# Nanobody substitutions at the interface with a flagellar FlbD family protein

The target was a flagellar FlbD family protein from Eubacteriales.

Target sequence: MIQLTGMDNKVFIINAEMIERLESMPETLITLINGKRVLVQEGIDVVRCRIIDYRRAVNGVRRRYCAPAR

Starting nanobody (numbered sequentially, not by an antibody scheme): QVQLQESGGGLVQAGGSLRLSCAASGSTSSIYLMGWYRQAPGKEREFVATISRRGSAYYADSVKGRFTISRDNAKNTVYLQMNSLKPEDTAVYYCAVLSGFWDFSASSVKYWGQGTQVTVSS

The predicted pose of the binder on its target:
Amino acid sequence: MIQLTGMDNKVFIINAEMIERLESMPETLITLINGKRVLVQEGIDVVRCRIIDYRRAVNGVRRRYCAPAR
Amino acid sequence: QVQLQESGGGLVQAGGSLRLSCAASGSTSSIYLMGWYRQAPGKEREFVATISRRGSAYYADSVKGRFTISRDNAKNTVYLQMNSLKPEDTAVYYCAVLSGFWDFSASSVKYWGQGTQVTVSS
């Protein structure tokens, strides 16, 4: 599960396993495997890093791979 | 609580151009994604284009390169420049505000305008 911020300033949490594709527009467009899309305020590199850190945490790795989001 | 008013439709010859406008009023601070859908007679409403508050634009494949969506945030107005029009573009064009999670289907639309007719004669 990763936390993101919508363009309406609402914070939400999604299952990172549902993410199919990221695109920069310049906002990050997330396409989910169910076909739904959402724009988020976080930059594409921030979203990518949160996905990687989620996967590392699931595999027992506690140290963050990526720097904290700016 | 949001009202959308389209304008700019009409009759045009194939190969011609039209520019649609949509002014939003009401609770406009909640609007982050605006766009255009169209409905030909006997068909369901289909996605045409969308634009974010920051100007990110997304188009249906059938209109890429011919249509341009733009936005004036100070006026809460979105525009659709339609070039190289074809008879297949004949439809009622609807302004829309999309929800935060969407799949481009009409069920993802939060608010609709009343529609404006575009007719492209061959």

All structures and changes in binding were computational predictions, and none was checked by measurement.

## The CDR2 and CDR3 loops

The Ser52Lys mutant was predicted to form a looser complex with the target than the parent sequence, here the starting nanobody. Neither could be placed reliably on the target, so no contact explained the cost of this longer, positively charged side chain in CDR2.

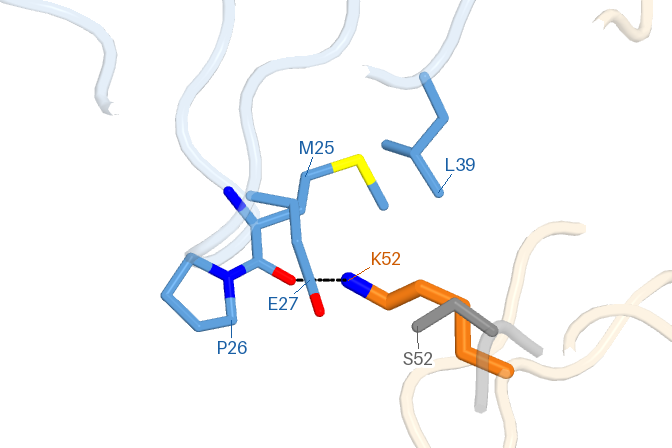
Ser52Lys, with the old side chain in gray, the new one in orange, and target Met25, Pro26, Glu27 and Leu39 in blue. Dashes in these pictures mark polar contacts in a single prediction; the description keeps to bonds found in a majority of the models.

Ser52Lys combined with Asp103Trp in CDR3 was predicted to weaken binding. The pair added a positive charge and exchanged a negative one for a bulky ring. The binding mode remained uncertain, leaving the loss unexplained, and the parent sequence was kept.

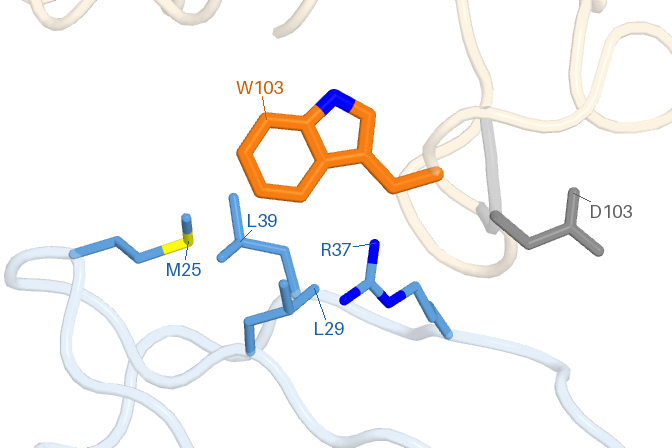
Asp103Trp near target Met25, Leu29, Arg37 and Leu39, with the old binder laid onto the new pose.

For Gly100Leu in CDR3, the computed outcome was tighter binding. A defined binding mode emerged, with the leucine resting against target Gly6 and against Val38 in a target strand. Leucine supplies a nonpolar side chain and restricts a backbone that glycine leaves flexible, and either effect may have helped. This mutant became the parent sequence.

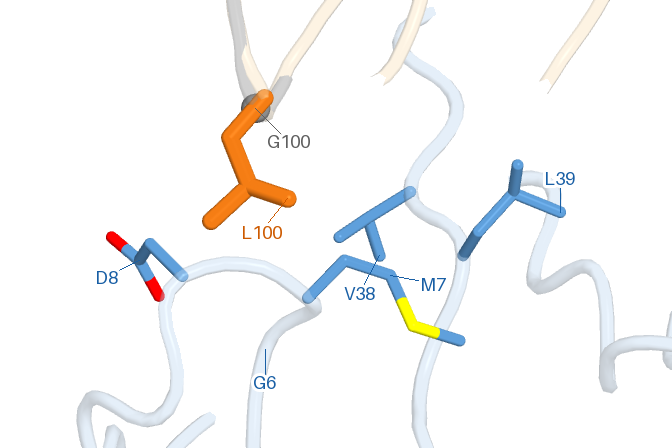
Gly100Leu beside target Gly6, Met7, Asp8, Val38 and Leu39.

## CDR1 and the neighboring loops

Following Tyr32Arg and Leu33Arg in CDR1, predicted binding was greatly reduced. In the parent sequence, Tyr32 lay against target Met7, Glu27 and Leu39 and hydrogen-bonded to that glutamate, while Leu33 only grazed target Leu39. The mutant had no dependable placement. Two arginines may have suited this partly nonpolar surface poorly, despite the nearby acid.

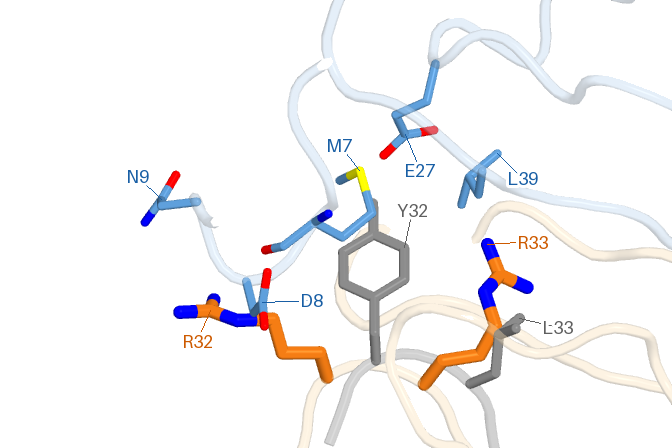
Tyr32Arg and Leu33Arg with target Met7, Asp8, Asn9, Glu27 and Leu39.

The expected effect of Tyr32Arg paired with Phe101Leu was to reduce binding. Phe101 in CDR3 had occupied a hydrophobic patch formed by target Phe12, Leu32 and Val38. The mutant thus lacked two aromatic rings from the interface, and its position on the target was unresolved. Neither substitution could be blamed individually.

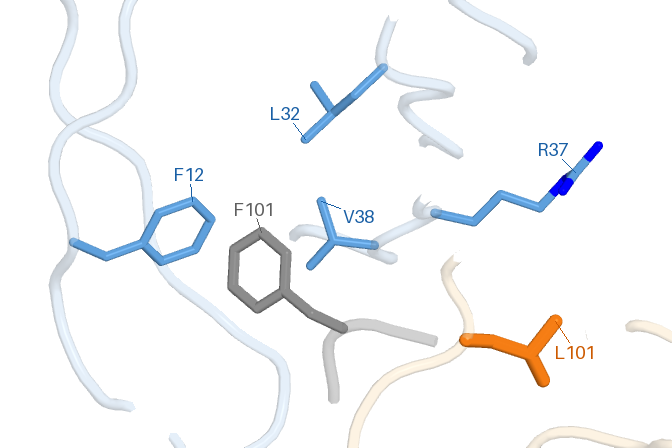
Phe101Leu near target Phe12, Leu32, Arg37 and Val38, with the mutant laid onto the earlier design's pose.

The complex with the Ser52Asn and Ser108Leu mutant was modelled as much looser than that with the parent sequence. Ser52 had hydrogen-bonded to target Glu27, whereas Ser108 in CDR3 had only brushed target Lys36. No reliable arrangement was found for the mutant. Asparagine can also donate a hydrogen bond, but its extra length may not have fitted where the serine sat.

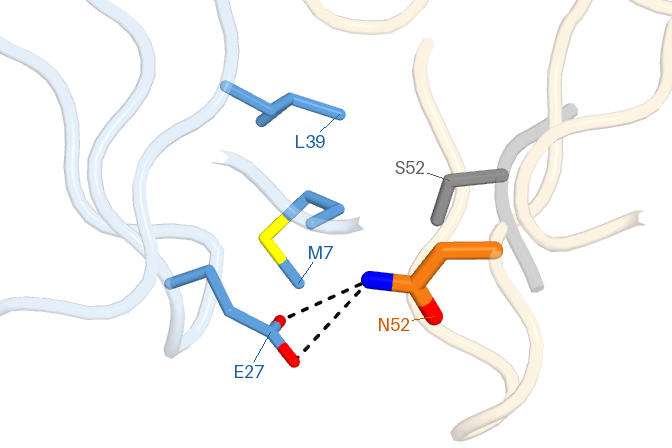
Ser52Asn with target Met7, Glu27 and Leu39.

On its own, Asp103Leu was predicted to weaken binding sharply. The binder's aspartate had formed a salt bridge with target Lys36, which leucine cannot do, and the mutant had no well-defined binding mode. As a single substitution, it suggested that a negative charge opposite this lysine mattered.

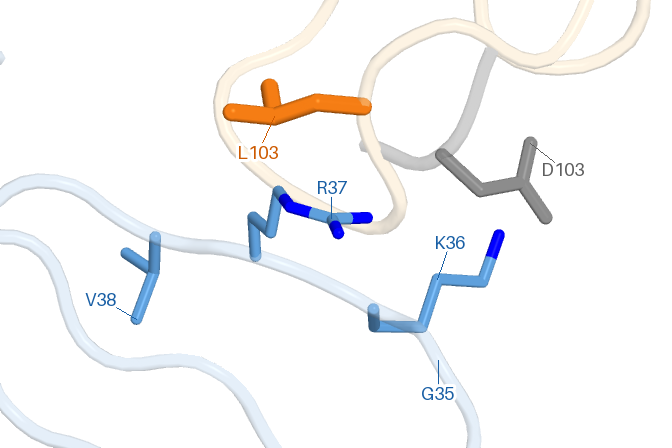
Asp103Leu near target Gly35, Lys36, Arg37 and Val38, with the mutant superposed on the earlier design's pose.

After Tyr32Phe and Arg54Trp, computed binding was reduced. Phenylalanine kept the ring but lacked the hydroxyl that could bond to target Glu27. In CDR2, Arg54 had lain along target Pro26 and Glu27, and tryptophan removed its positive charge. Both changes may have left that glutamate less well partnered, although the mutant's placement was too uncertain to show this.

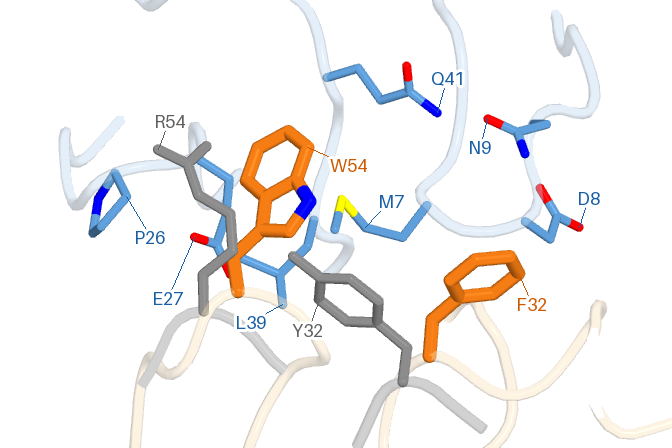
Tyr32Phe and Arg54Trp among target residues including Met7, Pro26, Glu27 and Leu39.

What Tyr32Met and Phe104Leu did to predicted binding was to weaken it. Methionine offered neither the ring nor the hydroxyl of Tyr32, and leucine replaced a CDR3 ring that had leaned on target Arg37. The mutant's contacts could not be established, nor the two effects separated. The Gly100Leu mutant remained the parent sequence.

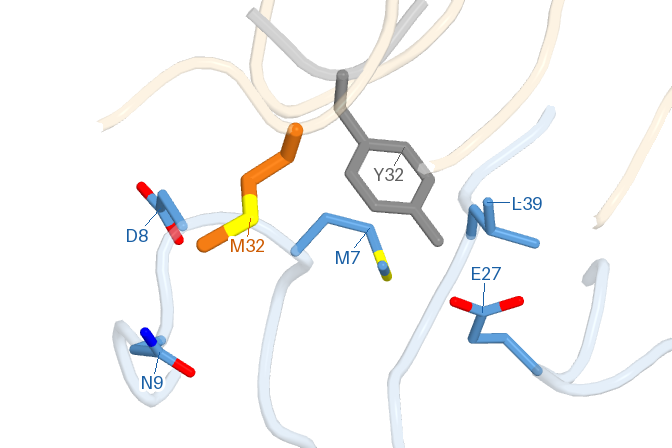
Tyr32Met with target Met7, Asp8, Asn9, Glu27 and Leu39.

## The target's strands and the interface periphery

The mutant carrying Tyr58Glu and Phe101Leu was predicted to bind more tightly than the parent sequence. In CDR2, Tyr58 had touched target Met25 and Leu29, whereas Glu58 formed a salt bridge with target Arg37. Leu101 lay against target Lys36 instead of the hydrophobic patch used by phenylalanine, and Leu100 gained contact with target Met7.

The new charge pair and the repacking of CDR3 could each have contributed. Phe101 was evidently dispensable in this setting, which hinted that Tyr32Arg had caused the loss when paired with Phe101Leu. Both Tyr58Glu and Phe101Leu were carried forward.

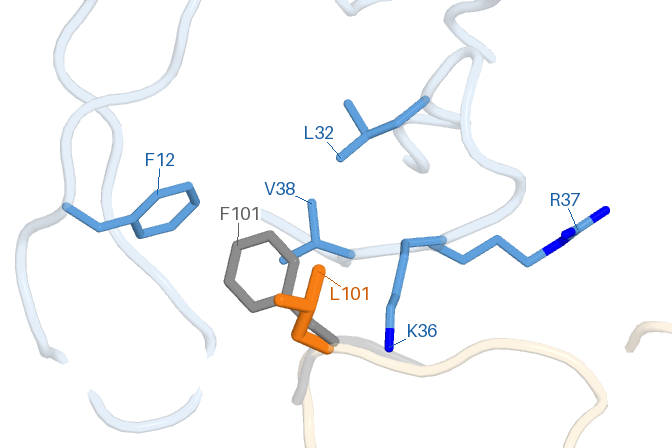
Phe101Leu with target Phe12, Leu32, Lys36, Arg37 and Val38.

Ser29Asp in CDR1 together with Lys110Arg in CDR3 was predicted to weaken binding substantially. Neither position made a persistent contact with the target before or after substitution, so the contacts did not explain the result.

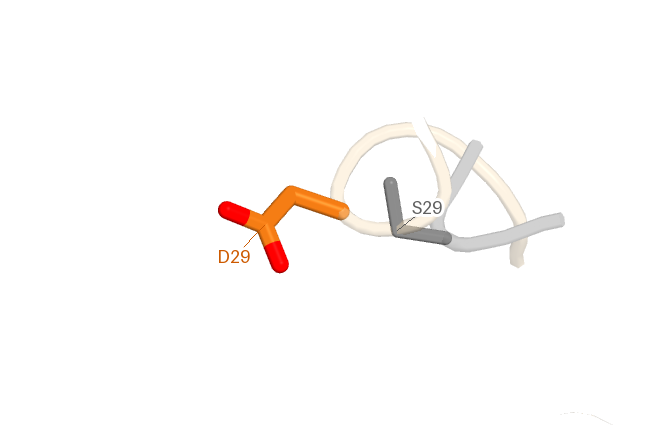
Ser29Asp, with no target residue close enough to be drawn.

For Ser29Asp with Trp102Phe, the computed outcome was much looser binding. Trp102 in CDR3 had spread across target Leu29, Arg37, Val38 and Leu39, and its backbone had hydrogen-bonded to that of target Arg37. Phenylalanine preserved the bond but packed against the arginine alone. The smaller ring plausibly covered too little of these strands. However, Ser29Asp, again without a lasting contact, had now appeared in two large losses and could also have been responsible.

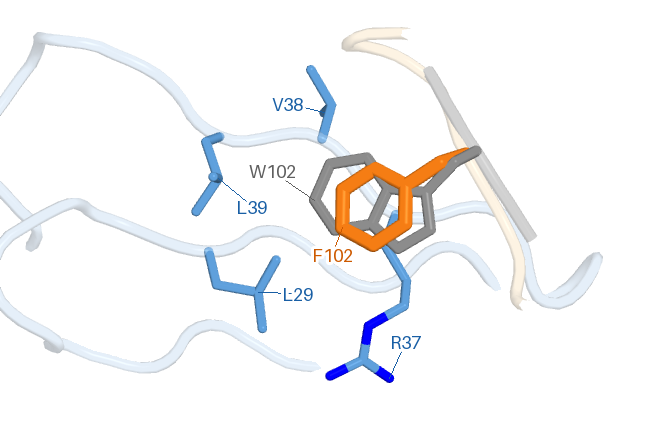
Trp102Phe with target Leu29, Arg37, Val38 and Leu39.

## The target's Met25–Glu27 loop and adjacent strands

Following Ser56Tyr and Glu58Tyr in CDR2, modelled binding was greatly reduced. Ser56 had touched target Met25 and hydrogen-bonded to target Glu27, while Glu58 had paired with target Arg37. The mutant could not be positioned with confidence. Because Tyr58 had been compatible with a defined complex earlier, crowding at binder position 56 was a plausible cause, possibly compounded by removal of the salt bridge.

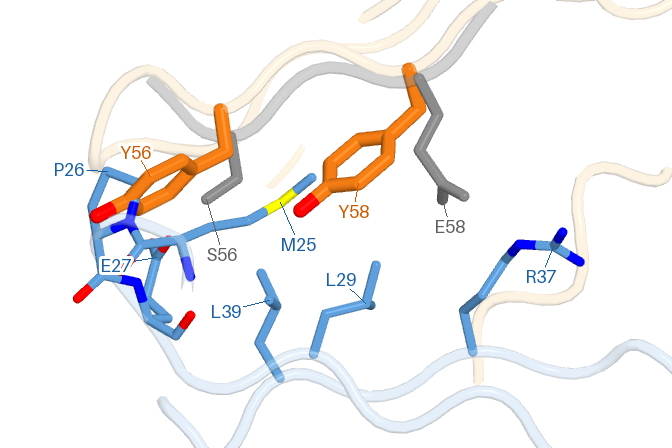
Ser56Tyr and Glu58Tyr near target Met25, Glu27, Leu29 and Arg37, with the mutant laid onto the earlier design's pose.

The predicted effect of Ser52Asn with Arg54Met was a large reduction in binding. In the parent sequence, Ser52 bonded to target Glu27, and Arg54 lay along target Pro26 and Glu27 while hydrogen-bonding to the proline's backbone. Methionine kept a long side chain but offered no charge or hydrogen-bond donor. No clear binding mode remained, consistent with a need for the original polar contacts at this loop.

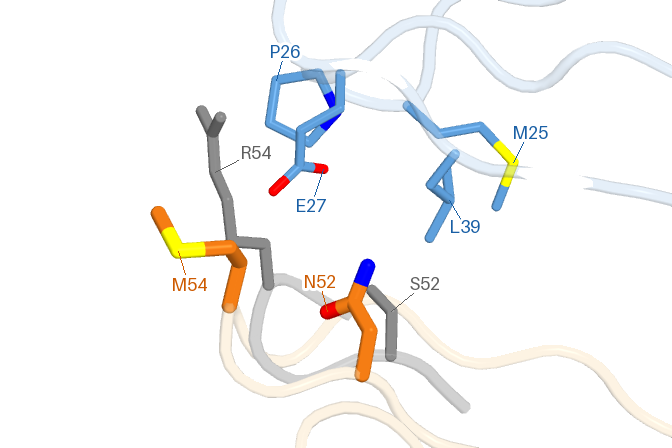
Arg54Met and Ser52Asn with target Met25, Pro26, Glu27 and Leu39.

The complex with the Ser52His and Arg54Lys mutant was expected to be far looser than that with the parent sequence. Its geometry was unresolved even though lysine preserved the positive charge. Charge alone therefore seemed insufficient near target Glu27, where the small size of Ser52, the guanidinium group of Arg54, or both may have mattered.

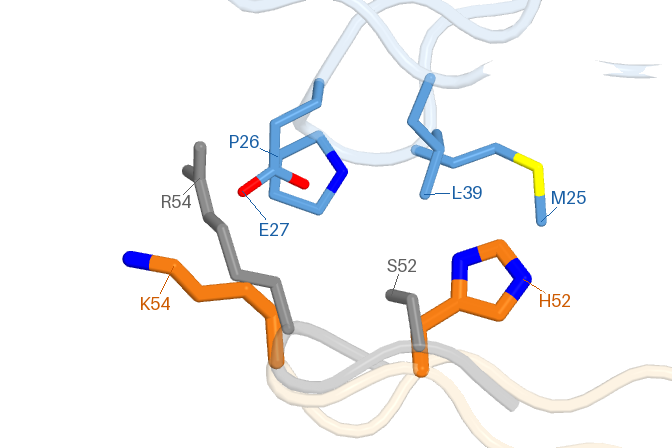
Arg54Lys and Ser52His with target Met25, Pro26, Glu27 and Leu39.

Arg54Leu combined with Trp102Phe was predicted to weaken binding. Leu54 still rested on target Pro26 and Glu27 but lost the hydrogen bond to the proline's backbone. Phe102 again kept only its packing and backbone bond with target Arg37. The binder's Leu33 gained contact with target Leu39, apparently too little to compensate, and the parent sequence was unchanged.

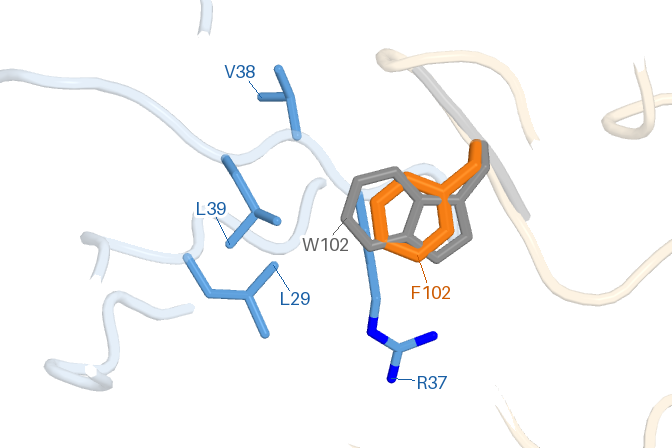
Trp102Phe beside target Leu29, Arg37, Val38 and Leu39.

For Glu58Phe with Phe104Gly, the computed outcome was tighter binding. Phe58 gave up the salt bridge with target Arg37 and instead covered target Met25, Leu29 and Leu39, a nonpolar cluster suited to an aromatic ring. Gly104 made no persistent contact where phenylalanine had met target Arg37, and Tyr32 no longer packed against target Leu39. Burial of the cluster may have outweighed these losses, or glycine may have eased the conformation of CDR3. Both substitutions were retained.

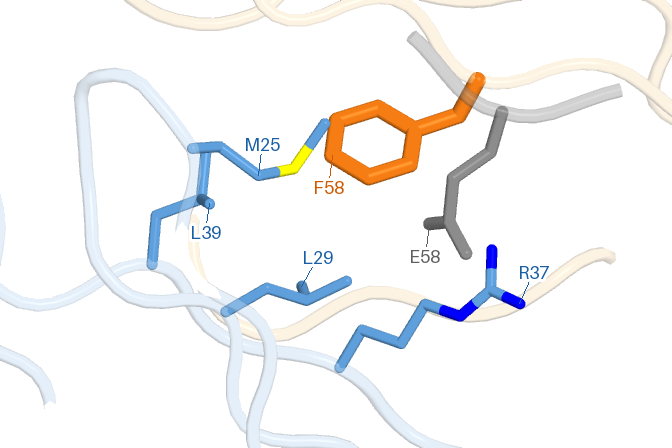
Glu58Phe with target Met25, Leu29, Arg37 and Leu39.

## The whole interface

The best design differed from the starting nanobody by Tyr58Phe, Gly100Leu, Phe101Leu and Phe104Gly. It was predicted to bind far more tightly than the start, through a confidently modelled interface.

Final sequence: QVQLQESGGGLVQAGGSLRLSCAASGSTSSIYLMGWYRQAPGKEREFVATISRRGSAFYADSVKGRFTISRDNAKNTVYLQMNSLKPEDTAVYYCAVLSLLWDGSASSVKYWGQGTQVTVSS

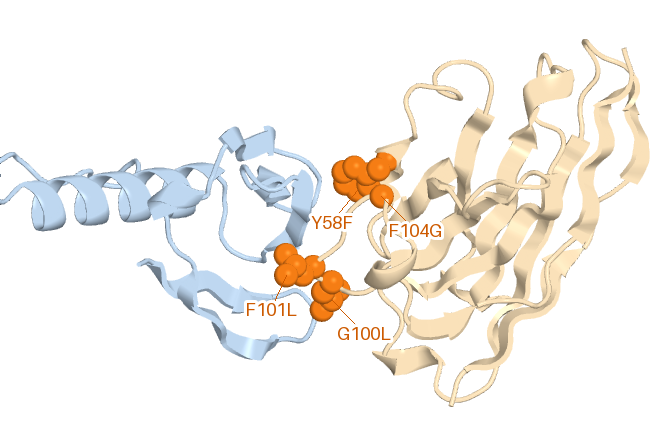
The final complex, with the target in pale blue, the binder in pale orange, and side chains that differ from the start as orange spheres.

The predictions favored a binder that surrounded target Glu27 with hydroxyl groups. Tyr32, Ser52 and Ser56 each hydrogen-bonded to it, with Arg54 lying alongside it and target Pro26. Nonpolar contacts flanked this polar center, with Phe58 on target Met25, Leu29 and Leu39, and Tyr32 on target Met7.

In CDR3, the predictions favored leucine over glycine at position 100, the only gain isolated by a single substitution; in the final design it met target Met7 and Asp8. They also favored an acidic Asp103 paired with target Lys36, against which Leu101 also packed. Trp102 held a backbone hydrogen bond to target Arg37 and appeared preferable to phenylalanine, although its wider packing was absent from the final model.

The predictions disfavored replacing Asp103 with leucine, as well as mutants that enlarged Ser52 or Ser56, replaced Tyr32 or Arg54, shrank Trp102, or carried Ser29Asp. Apart from Asp103Leu and Ser52Lys, these cautions rested on paired substitutions and were correspondingly less certain.